# A minibinder for an archaeal V-ATPase subunit E

An arginine stands at the rim of a hydrophobic patch, offering its charged tip for polar bonds and its long stem for packing. It belongs to our target, V-ATPase subunit E from Candidatus Bathyarchaeota archaeon. Nobody has measured binding here; the structures and outcomes all come from computation.

Target sequence: MSKSTMDLEANLIERVIEQRNKLLEDAENKVRTIKRSGVEEVARILANSEAEILSMIGSDLNATRDRIIGAAQLEGRKVILLTRQSILVGIFDKVLERLQGVAMGGEATVDKGRVLISLITEAATAIGGEEFIISANKADLEYLEKNLGNIHMALKKSIGEIRISVDSDPLNVVGGVVVRNSDGNKTYHNTFEGRLANVRARLESEIAENLGVL

Starting binder, 68 residues: MTKEEFELVMASYDQQISAAEGLIKEIEDDDDASGGEEFDKLILKFIYEDTIKEKKEMRDKYYKENGL

Folding the sequences together gives this model.
């Protein structure tokens, strides 16, 4: 599929940023115009310009110019790649902070109960069986214990007759759940950190493939 | 900085912002997700929102530095 704009690469995200994802050598003072995420557009324009220039100029001058332009282009790409890496790290740090807010109940647009039910449902479905033990951090445990009847009813609607209990020992995680079957031999980790890491890894792969874009 | 270069850069920022906004809308319109996929959509929405904020800041800085 798409996403709306092919420039963002990613079918990533559904084509986004595709949707939307560095190393520079010594290019010395080149290419500031590349820092705008339009790397593919700029590379295409530069290649066309290089071809035109070569067709218009003698071979010795072309060789000298190509060496100077190439070094500057490589240095500019290095700066752009390092800048994109820094921006991506910053975005993921901000997203982790927002996920901490979801766990604390401070993100008004996010229904914490729905989030927990979704993560528990996936985990229970993957493990299989009829009886599960849920572990979470202290805040999520308090929510789960206070709302266990409602959560049980929602899980029953989604995956049928099951029994759930809550492990009173809190986990040291930002949020989310770890679910195990009653025998303890199957465990499914569905923490906020784990989900974010998986999304990040997928996005970084797409950015490396497309030279980034975000 | 020529007027054409300025307009091209501004249009590029606007296109990137609009594309990210479209991705958020696709997430909001998709009712079929379940389980951890639903949570991954929340993560993606946060990423897109923070990216839009970053691109708007970059656009505004560019305008301030190069606008005529």
């Amino acid at each position: 599929m798409s996403k709306s704009t092919m420039d963002l690469e990613a079918n990533l995200i559904e084509r986004v940023i595709e949707q939307r994802n560095k190393l520079l050598e010594d290019a010395e003072n080149k290419v500031r115009t590349i820092k705008r995420s339009g790397v593919e557009e700029v590379a295409r324009i530069l290649a066309n310009s290089e071809a035109e220039i070569l067709s218009m100029i003698g071979s010795d001058l072309n060789a000298t110019r190509d060496r100077i332009i190439g070094a500057a282009q490589l240095e500019g790409r290095k700066v752009i790649l390092l800048t994109r890496q820094s921006i991506l790290v910053g975005i993921f740090d901000k997203v982790l902070e927002r996920l901490q807010g979801v766990a604390m109940g401070g993100e008004a647009t996010v229904d914490k109960g729905r989030v927990l039910i979704s993560l528990i449902t996936e985990a229970a479905t993957a493990i299989g069986g009829e009886e599960f033990i849920i572990s979470a951090n202290k805040a999520d445990l308090e929510y789960l214990e206070k709302n266990l009847g409602n959560i049980h009813m929602a899980l029953k609607k989604s995956i049928g007759e099951i029994r759930i209990s809550v492990d009173s020992d809190p986990l040291n995680v930002v949020g989310g759940v770890v679910v195990r079957n009653s025998d303890g031999n199957k465990t499914y980790h569905n923490t906020f950190e784990g989900r974010l890491a998986n999304v990040r890894a997928r996005l970084e792969s797409e950015i490396a493939e497309n030279l980034g874009v975000l | 900085m020529t007027k054409e270069e300025f307009e091209l850069v501004m249009a590029s920022y606007d296109q990137q912002i609009s594309a990210a906004e479209g991705l958020i809308k696709e997430i909001e319109d998709d009712d079929d997700a379940s389980g951890g996929e639903e949570f991954d959509k929340l993560i993606l929405k946060f990423i897109y929102e923070d990216t839009i904020k970053e691109k708007k800041e970059m656009r505004d800085k560019y305008y301030k530095e190069n606008g005529l």

That arginine is Arg195. The binder's second helix pairs Asp40 with it and lays Phe39, Ile43 and Phe46 on the patch. Below, swapped residues are always the binder's, and the residues they contact are the target's.

## Trial 1: p.Phe39Tyr/p.Glu54Arg

Phe39 sits among Leu99, Val115, Leu119, Phe192 and Arg195; Glu54 grazes Ile87. If the binder takes on these swaps, its predicted engagement will likely be impaired. Tyr39 keeps the same neighbors and Arg54 hydrogen-bonds to Gly90's backbone, but the pose shifts and binder Asp50 loses its salt bridge to Arg98. Burying a hydroxyl may be costly, though neither swap is isolated.

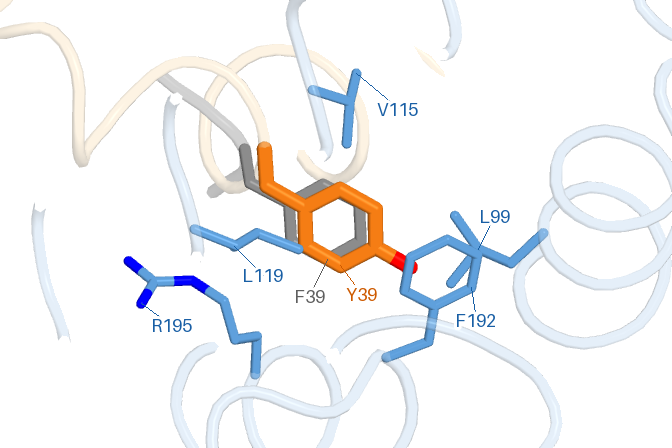
p.Phe39Tyr near Leu99, Phe192 and Arg195, with the old side chain gray, the new one orange and target residues blue. Dashes in these pictures mark polar contacts in a single prediction; some don't hold up in repeat predictions, and the text doesn't count them.

## Trial 2: p.Gln16Phe/p.Phe46Met

Gln16, on the first helix, has no steady partner; Phe46 covers Val95, Arg98, Leu99, Val102 and Glu107. The predicted interaction is undisturbed by the pair. Phe16 finds no partner either, while Met46 holds Val95, Arg98 and Leu99 in a shifted pose, so a flexible hydrophobe apparently suffices.

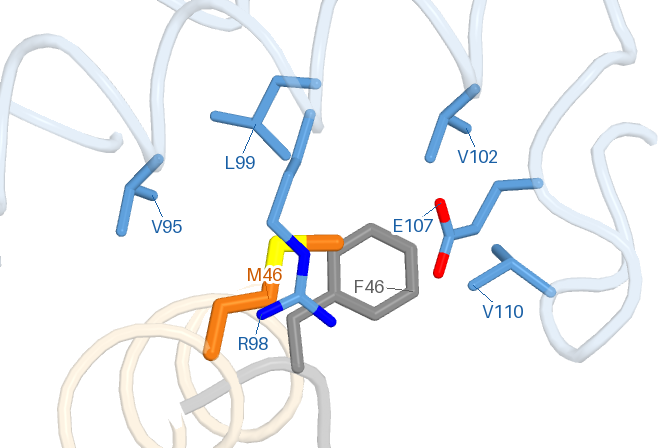
p.Phe46Met beside Val95, Arg98 and Leu99.

## Trial 3: p.Phe39Val/p.Phe46Asn

These two rings flank Leu99. Relative to the best design so far, still the starting one, replacing both seems to disfavor complex formation in the prediction. No reliable pose emerges. Valine may underfill one site, and asparagine may be too polar for the other.

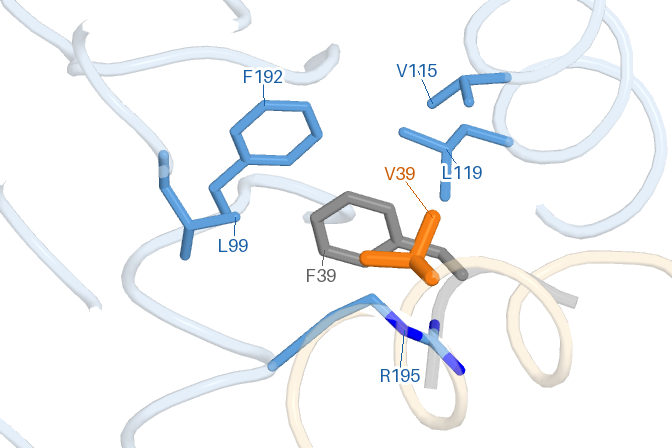
p.Phe39Val with Leu99, Leu119 and Phe192.

## Trial 4: p.Glu37Asp/p.Phe39Lys/p.Leu44Gln/p.Phe46Leu

Glu37 brushes Arg195, Leu44 rests on Val199, and both phenylalanines occupy the patch. Binding-wise, the variant is predicted to be severely impaired. Its placement is uncertain. A lysine charge in the oily Phe39 pocket is my main suspect among the four.

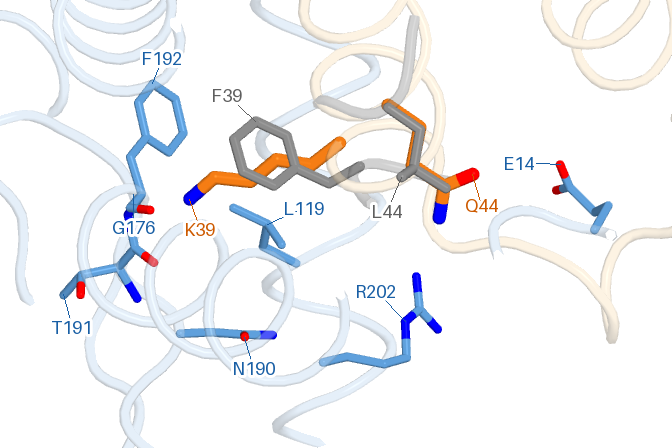
p.Phe39Lys/p.Leu44Gln laid onto the earlier pose, with Leu119, Phe192 and Arg202.

## Trial 5: p.Ala19Ile/p.Asp30Asn

Neither Ala19, on the first helix, nor Asp30, in a loop, has a steady partner. By the prediction, this variant probably binds better than the starting design, and it is carried forward. Ile19 skims Glu75 and Val79, Asn30 skims Ile68, and a shifted pose brings binder Glu54 and Met58 onto Ile87. Repositioning may matter more than those light touches.

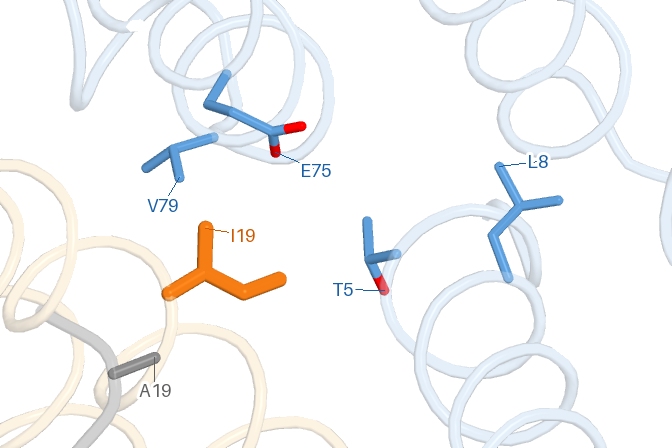
p.Ala19Ile near Glu75 and Val79.

## Trial 6: p.Tyr48Lys/p.Asp50Leu/p.Thr51Ser

On the second helix, Tyr48 meets Gly76 and hydrogen-bonds to Ala72's backbone, Asp50 pairs with Arg98, and Thr51 leans on Val79. With these swaps, predicted engagement will likely be greatly enhanced, and all three stay.

Lys48 has no steady partner, Ser51 just reaches Ile91, and Leu50 lies against Lys94 and Val95. The pose moves again: on the binder's first helix, Leu8 now meets Ile80 and Thr83, and Ser12 hydrogen-bonds to Arg84. Shedding the old contacts and a charge beside Val95 plausibly lets both helices settle, but the credit belongs to the set.

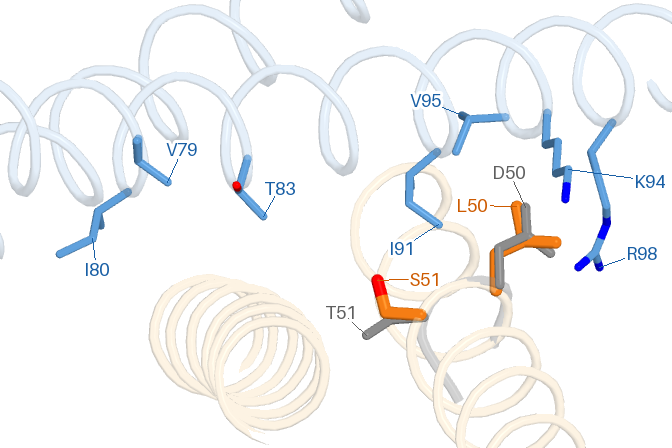
p.Asp50Leu/p.Thr51Ser with Val79, Ile91, Lys94, Val95 and Arg98.

## Trial 7: p.Leu8Ile/p.Gln16Phe/p.Ile19Ser/p.Leu50Ala

In the new pose, Leu8 touches Ile80 and Thr83, Gln16 touches Leu88, Ile19 lies on Leu203, Glu206 and Ile207, and Leu50 on Lys94 and Val95. The swaps leave the predicted interaction essentially undisturbed. Ile8 keeps its partners, Ser19 and Ala50 make only glancing contact, and Phe16 spreads across Arg84, Ile87, Leu88, Ile91 and Ile207. Gains and losses may cancel.

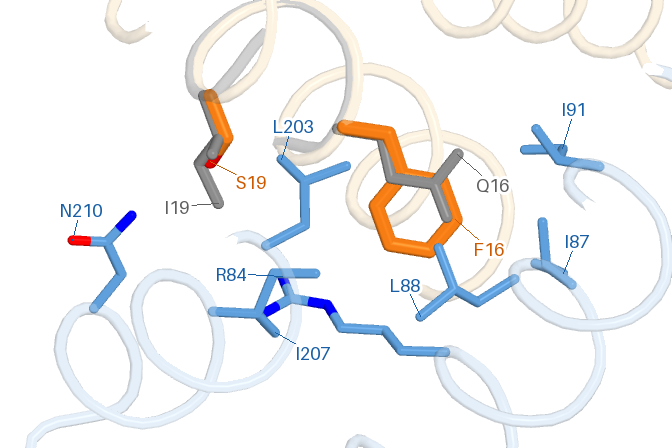
p.Gln16Phe/p.Ile19Ser near Ile87, Leu88, Leu203 and Ile207.

## Trial 8: p.Ala11Glu/p.Gln15Trp/p.Phe46Trp/p.Leu50Met

Ala11 grazes Arg84, Gln15 hydrogen-bonds to it, and Phe46 and Leu50 share Val95. Relative to the best design so far, these swaps seem to leave modelled complex formation unaffected. Glu11 still only grazes Arg84, while Trp15 reaches Glu206 and Asn210, Trp46 Val110, and Met50 Ile91 and Arg98. Binder residues 12 and 15 lose their hydrogen bonds to Arg84, perhaps offsetting the extra packing.

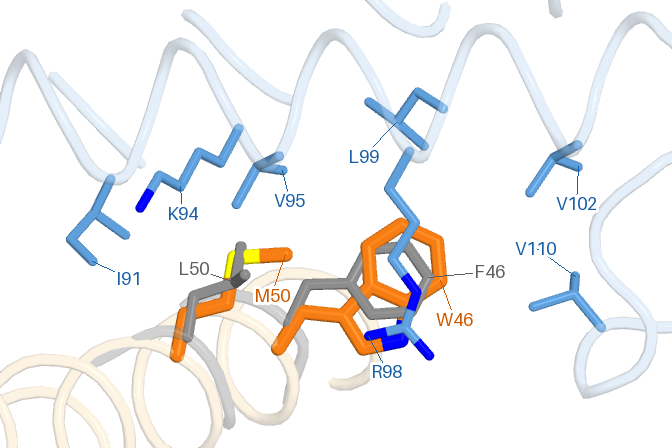
p.Phe46Trp/p.Leu50Met over Ile91, Val95, Arg98 and Val110.

## Trial 9: p.Ile43Leu/p.Leu50Ala/p.Leu68Asn

Ile43 nestles among Leu99, Arg195, Leu196 and Val199, Leu50 meets Lys94 and Val95, and terminal Leu68 has no partner. Predicted binding is unchanged. Leu43 keeps all four neighbors, Ala50 contacts Ile91, and Asn68 stays free. Leucine's bulk at 50 thus looks dispensable.

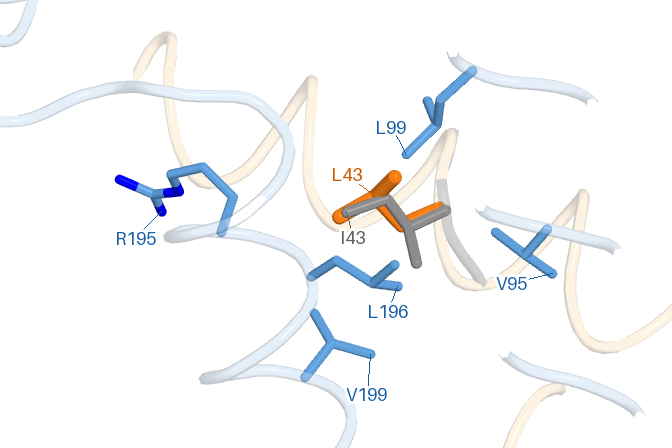
p.Ile43Leu among Leu99, Arg195, Leu196 and Val199.

## Trial 10: p.Glu26Phe/p.Phe46Met/p.Leu50Phe

Glu26 forms a salt bridge with Arg202, while Phe46 and Leu50 line the helix bearing Val95. The modelled variant probably binds the same as the best design so far. Phe26 loses the bridge, Met46 covers less, and Phe50 adds Ile91 and Arg98. Either the bridge is worth little or the new ring compensates.

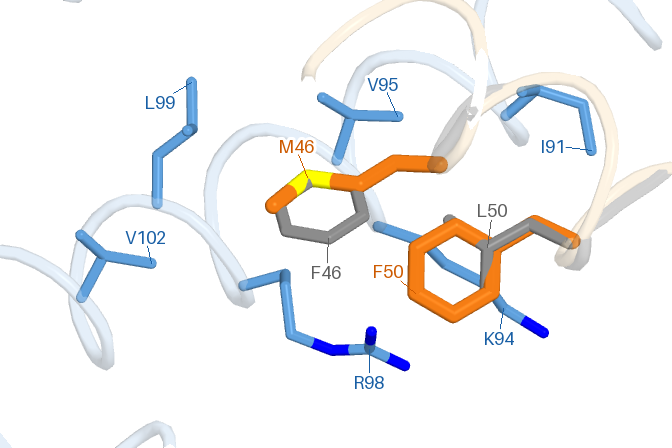
p.Phe46Met/p.Leu50Phe near Ile91, Val95 and Arg98, with the old binder laid onto the new pose.

## Trial 11: p.Ile19Arg/p.Ile43Met/p.Leu50Ile

Ile19 covers Leu203, Glu206 and Ile207, Ile43 spans Leu99 to Val199, and Leu50 meets Lys94 and Val95. If the binder adopts this trio, predicted engagement will likely suffer. Arg19 gains a salt bridge to Glu206 and a hydrogen bond to Leu203's backbone but leaves Ile207; Met43 leaves Val199; Ile50 adds Ile91. The polar bonds may not repay the lost hydrophobic contact.

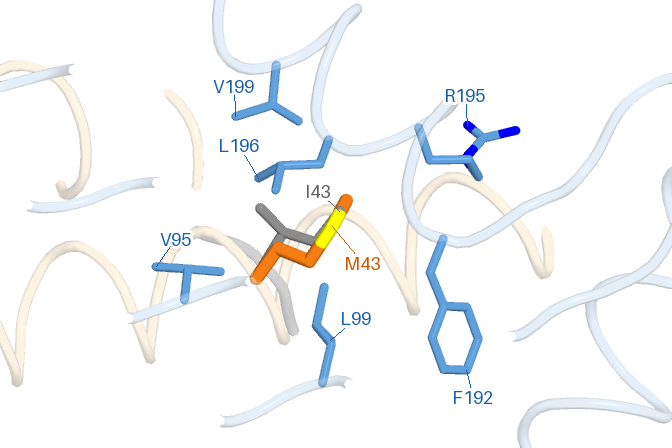
p.Ile43Met beside Leu99, Leu196 and Val199.

## Trial 12: p.Gln15Met/p.Ile43Phe/p.Glu49Lys

Gln15 hydrogen-bonds to Arg84, Ile43 sits mid-patch, and Glu49 pairs with Arg98. Due to these swaps, the predicted interaction is undermined. Met15 keeps packing without the hydrogen bond, and Lys49 has no partner. Phe43 trades Val199 for Phe192, while binder Phe39 loses Leu99. Crowding and charge reversal are both plausible causes.

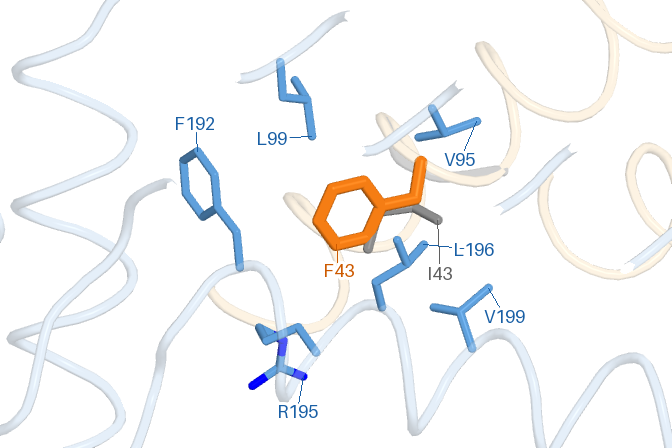
p.Ile43Phe near Leu99, Phe192 and Val199, with the old binder laid onto the new pose.

## Trial 13: p.Ile43Trp/p.Phe46Pro/p.Ile47Leu

Ile43 and Phe46 share Leu99, and Ile47 touches Ile91, Phe92 and Leu203. Against the best design so far, the swaps seem to strongly disfavor modelled complex formation. Trp43 leaves Arg195, Leu47 exchanges Leu203 for Val95, and Pro46 merely brushes Arg98. Proline lacks the backbone NH a helix needs, so it may distort the helix as well as vacate the patch.

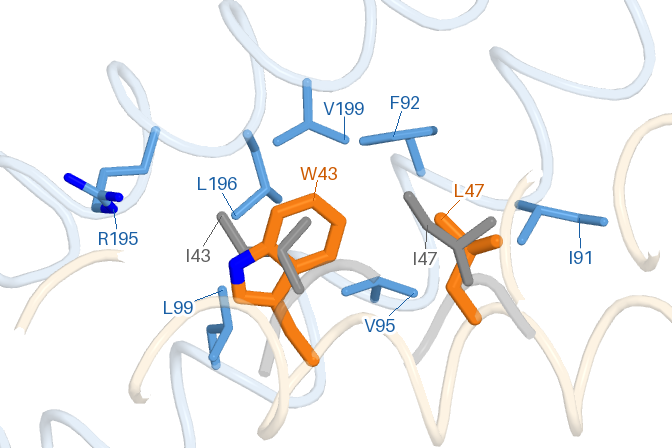
p.Ile43Trp/p.Ile47Leu with Phe92, Val95, Leu99 and Arg195.

## Trial 14: p.Ala33Pro/p.Leu44Glu

Ala33 lies in the loop between the helices, without a steady partner; Leu44 rests on Val199. Binding-wise, this variant is predicted to be badly impaired. There is no dependable pose to inspect. A stiffened loop or a charge beside Val199 could be responsible.

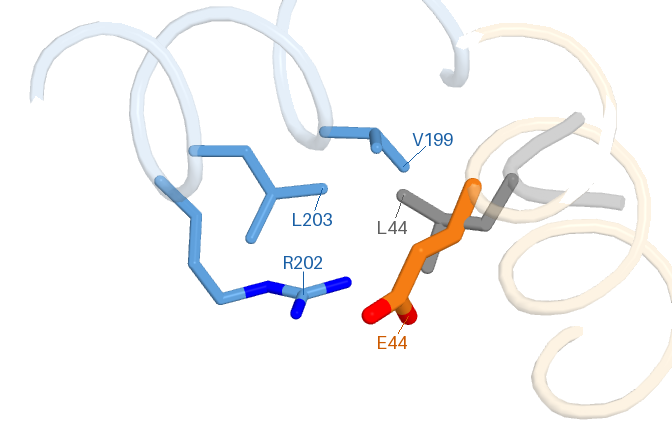
p.Leu44Glu near Val199, Arg202 and Leu203.

## Trial 15: p.Ile19Glu/p.Leu44Met/p.Lys48Tyr

Ile19 lies on Leu203, Glu206 and Ile207, Leu44 on Val199, and Lys48 is free. The modelled variant probably binds far worse than the best design so far. Glu19 loses steady contact, Met44 and Tyr48 graze the target's Leu8, and the shifted binder gives up its first-helix contacts with Ile80, Thr83 and Arg84. Glu206 may repel the new acid, or the restored tyrosine may favor another pose.

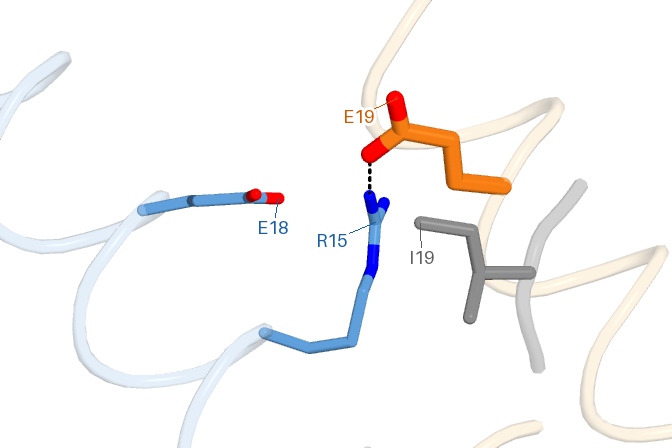
p.Ile19Glu with target Arg15 and Glu18, the old binder laid onto the new pose.

## Trial 16: p.Leu44Glu/p.Glu54Ser

Leu44 contacts Val199; Glu54 lies against Ile91 and forms a salt bridge with Lys94. With this pair, predicted engagement will likely be preserved, and the best design so far stands. Glu44 only skims Val199, Ser54 hydrogen-bonds to Lys94, and binder Tyr13 gains Ile91. Since Glu44 is tolerated here, Pro33 becomes the likelier culprit in trial 14.

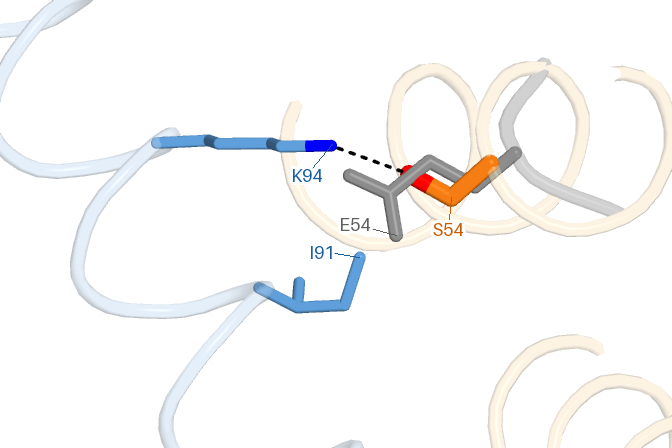
p.Glu54Ser beside Ile91 and Lys94.

## Trial 17: p.Ser18Thr/p.Leu44Glu/p.Lys45Gln/p.Glu54Ser

Ser18 and Lys45 have no steady partners; Leu44 meets Val199, and Glu54 meets Ile91 and Lys94. Due to these swaps, the predicted interaction is reinforced, and all four are kept. Glu44 and Ser54 behave as before, and binder Ser12 and Tyr13 gain Ile87 and Ile91, respectively. Only Thr18 and Gln45 distinguish this from trial 16, yet neither holds the target, so contacts leave the gain largely unexplained.

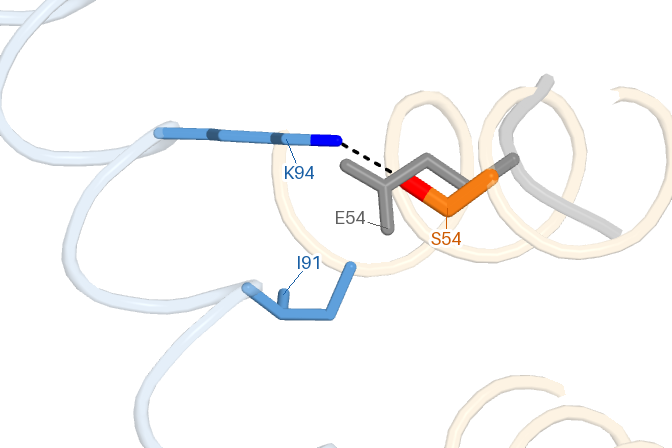
p.Glu54Ser with Ile91 and Lys94.

## What this target wants

The best design overall combines the swaps of trials 5, 6 and 17. It is predicted to bind far better than the start, with a confidently modelled interface.

Final sequence: MTKEEFELVMASYDQQITIAEGLIKEIEDNDDASGGEEFDKLIEQFIKELSIKSKKEMRDKYYKENGL

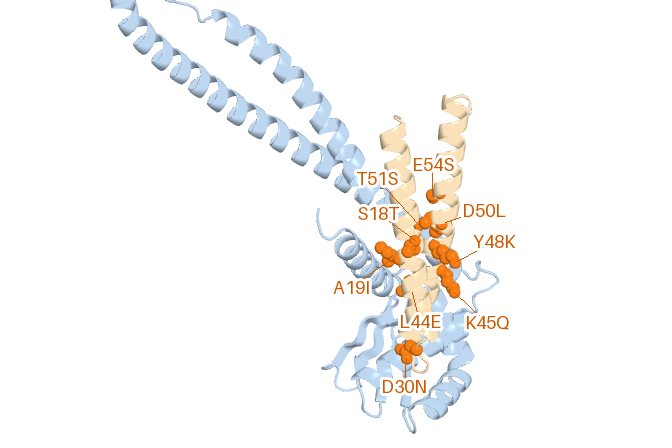
The final complex, target pale blue and binder pale orange, with side chains that differ from the start as orange spheres.

The predictions favor a hydrophobic second-helix face over target Val95, Leu99, Phe192 and Val199: phenylalanine at binder position 39, isoleucine or leucine at 43, and a large hydrophobe (Phe, Met or Trp) at 46, with Ile47 on target Phe92. Position 50 accepts nonpolar side chains from alanine to phenylalanine, and 44 tolerates charge.

They also favor engaging the first helix, with Leu8 on target Ile80, Gln15 bonded to Arg84, and Ile19 on Leu203 and Ile207. Around the rim, binder Asp40, Glu49 and Glu26 meet Arg195, Arg98 and Arg202, though the last pairing looks replaceable, and Ser54 bonds to Lys94.

Changes to avoid, each seen only alongside other swaps, are small or polar replacements at 39, aromatics at 43, charges at 19, lysine at 49, a return to tyrosine at 48, and proline at 33 or 46.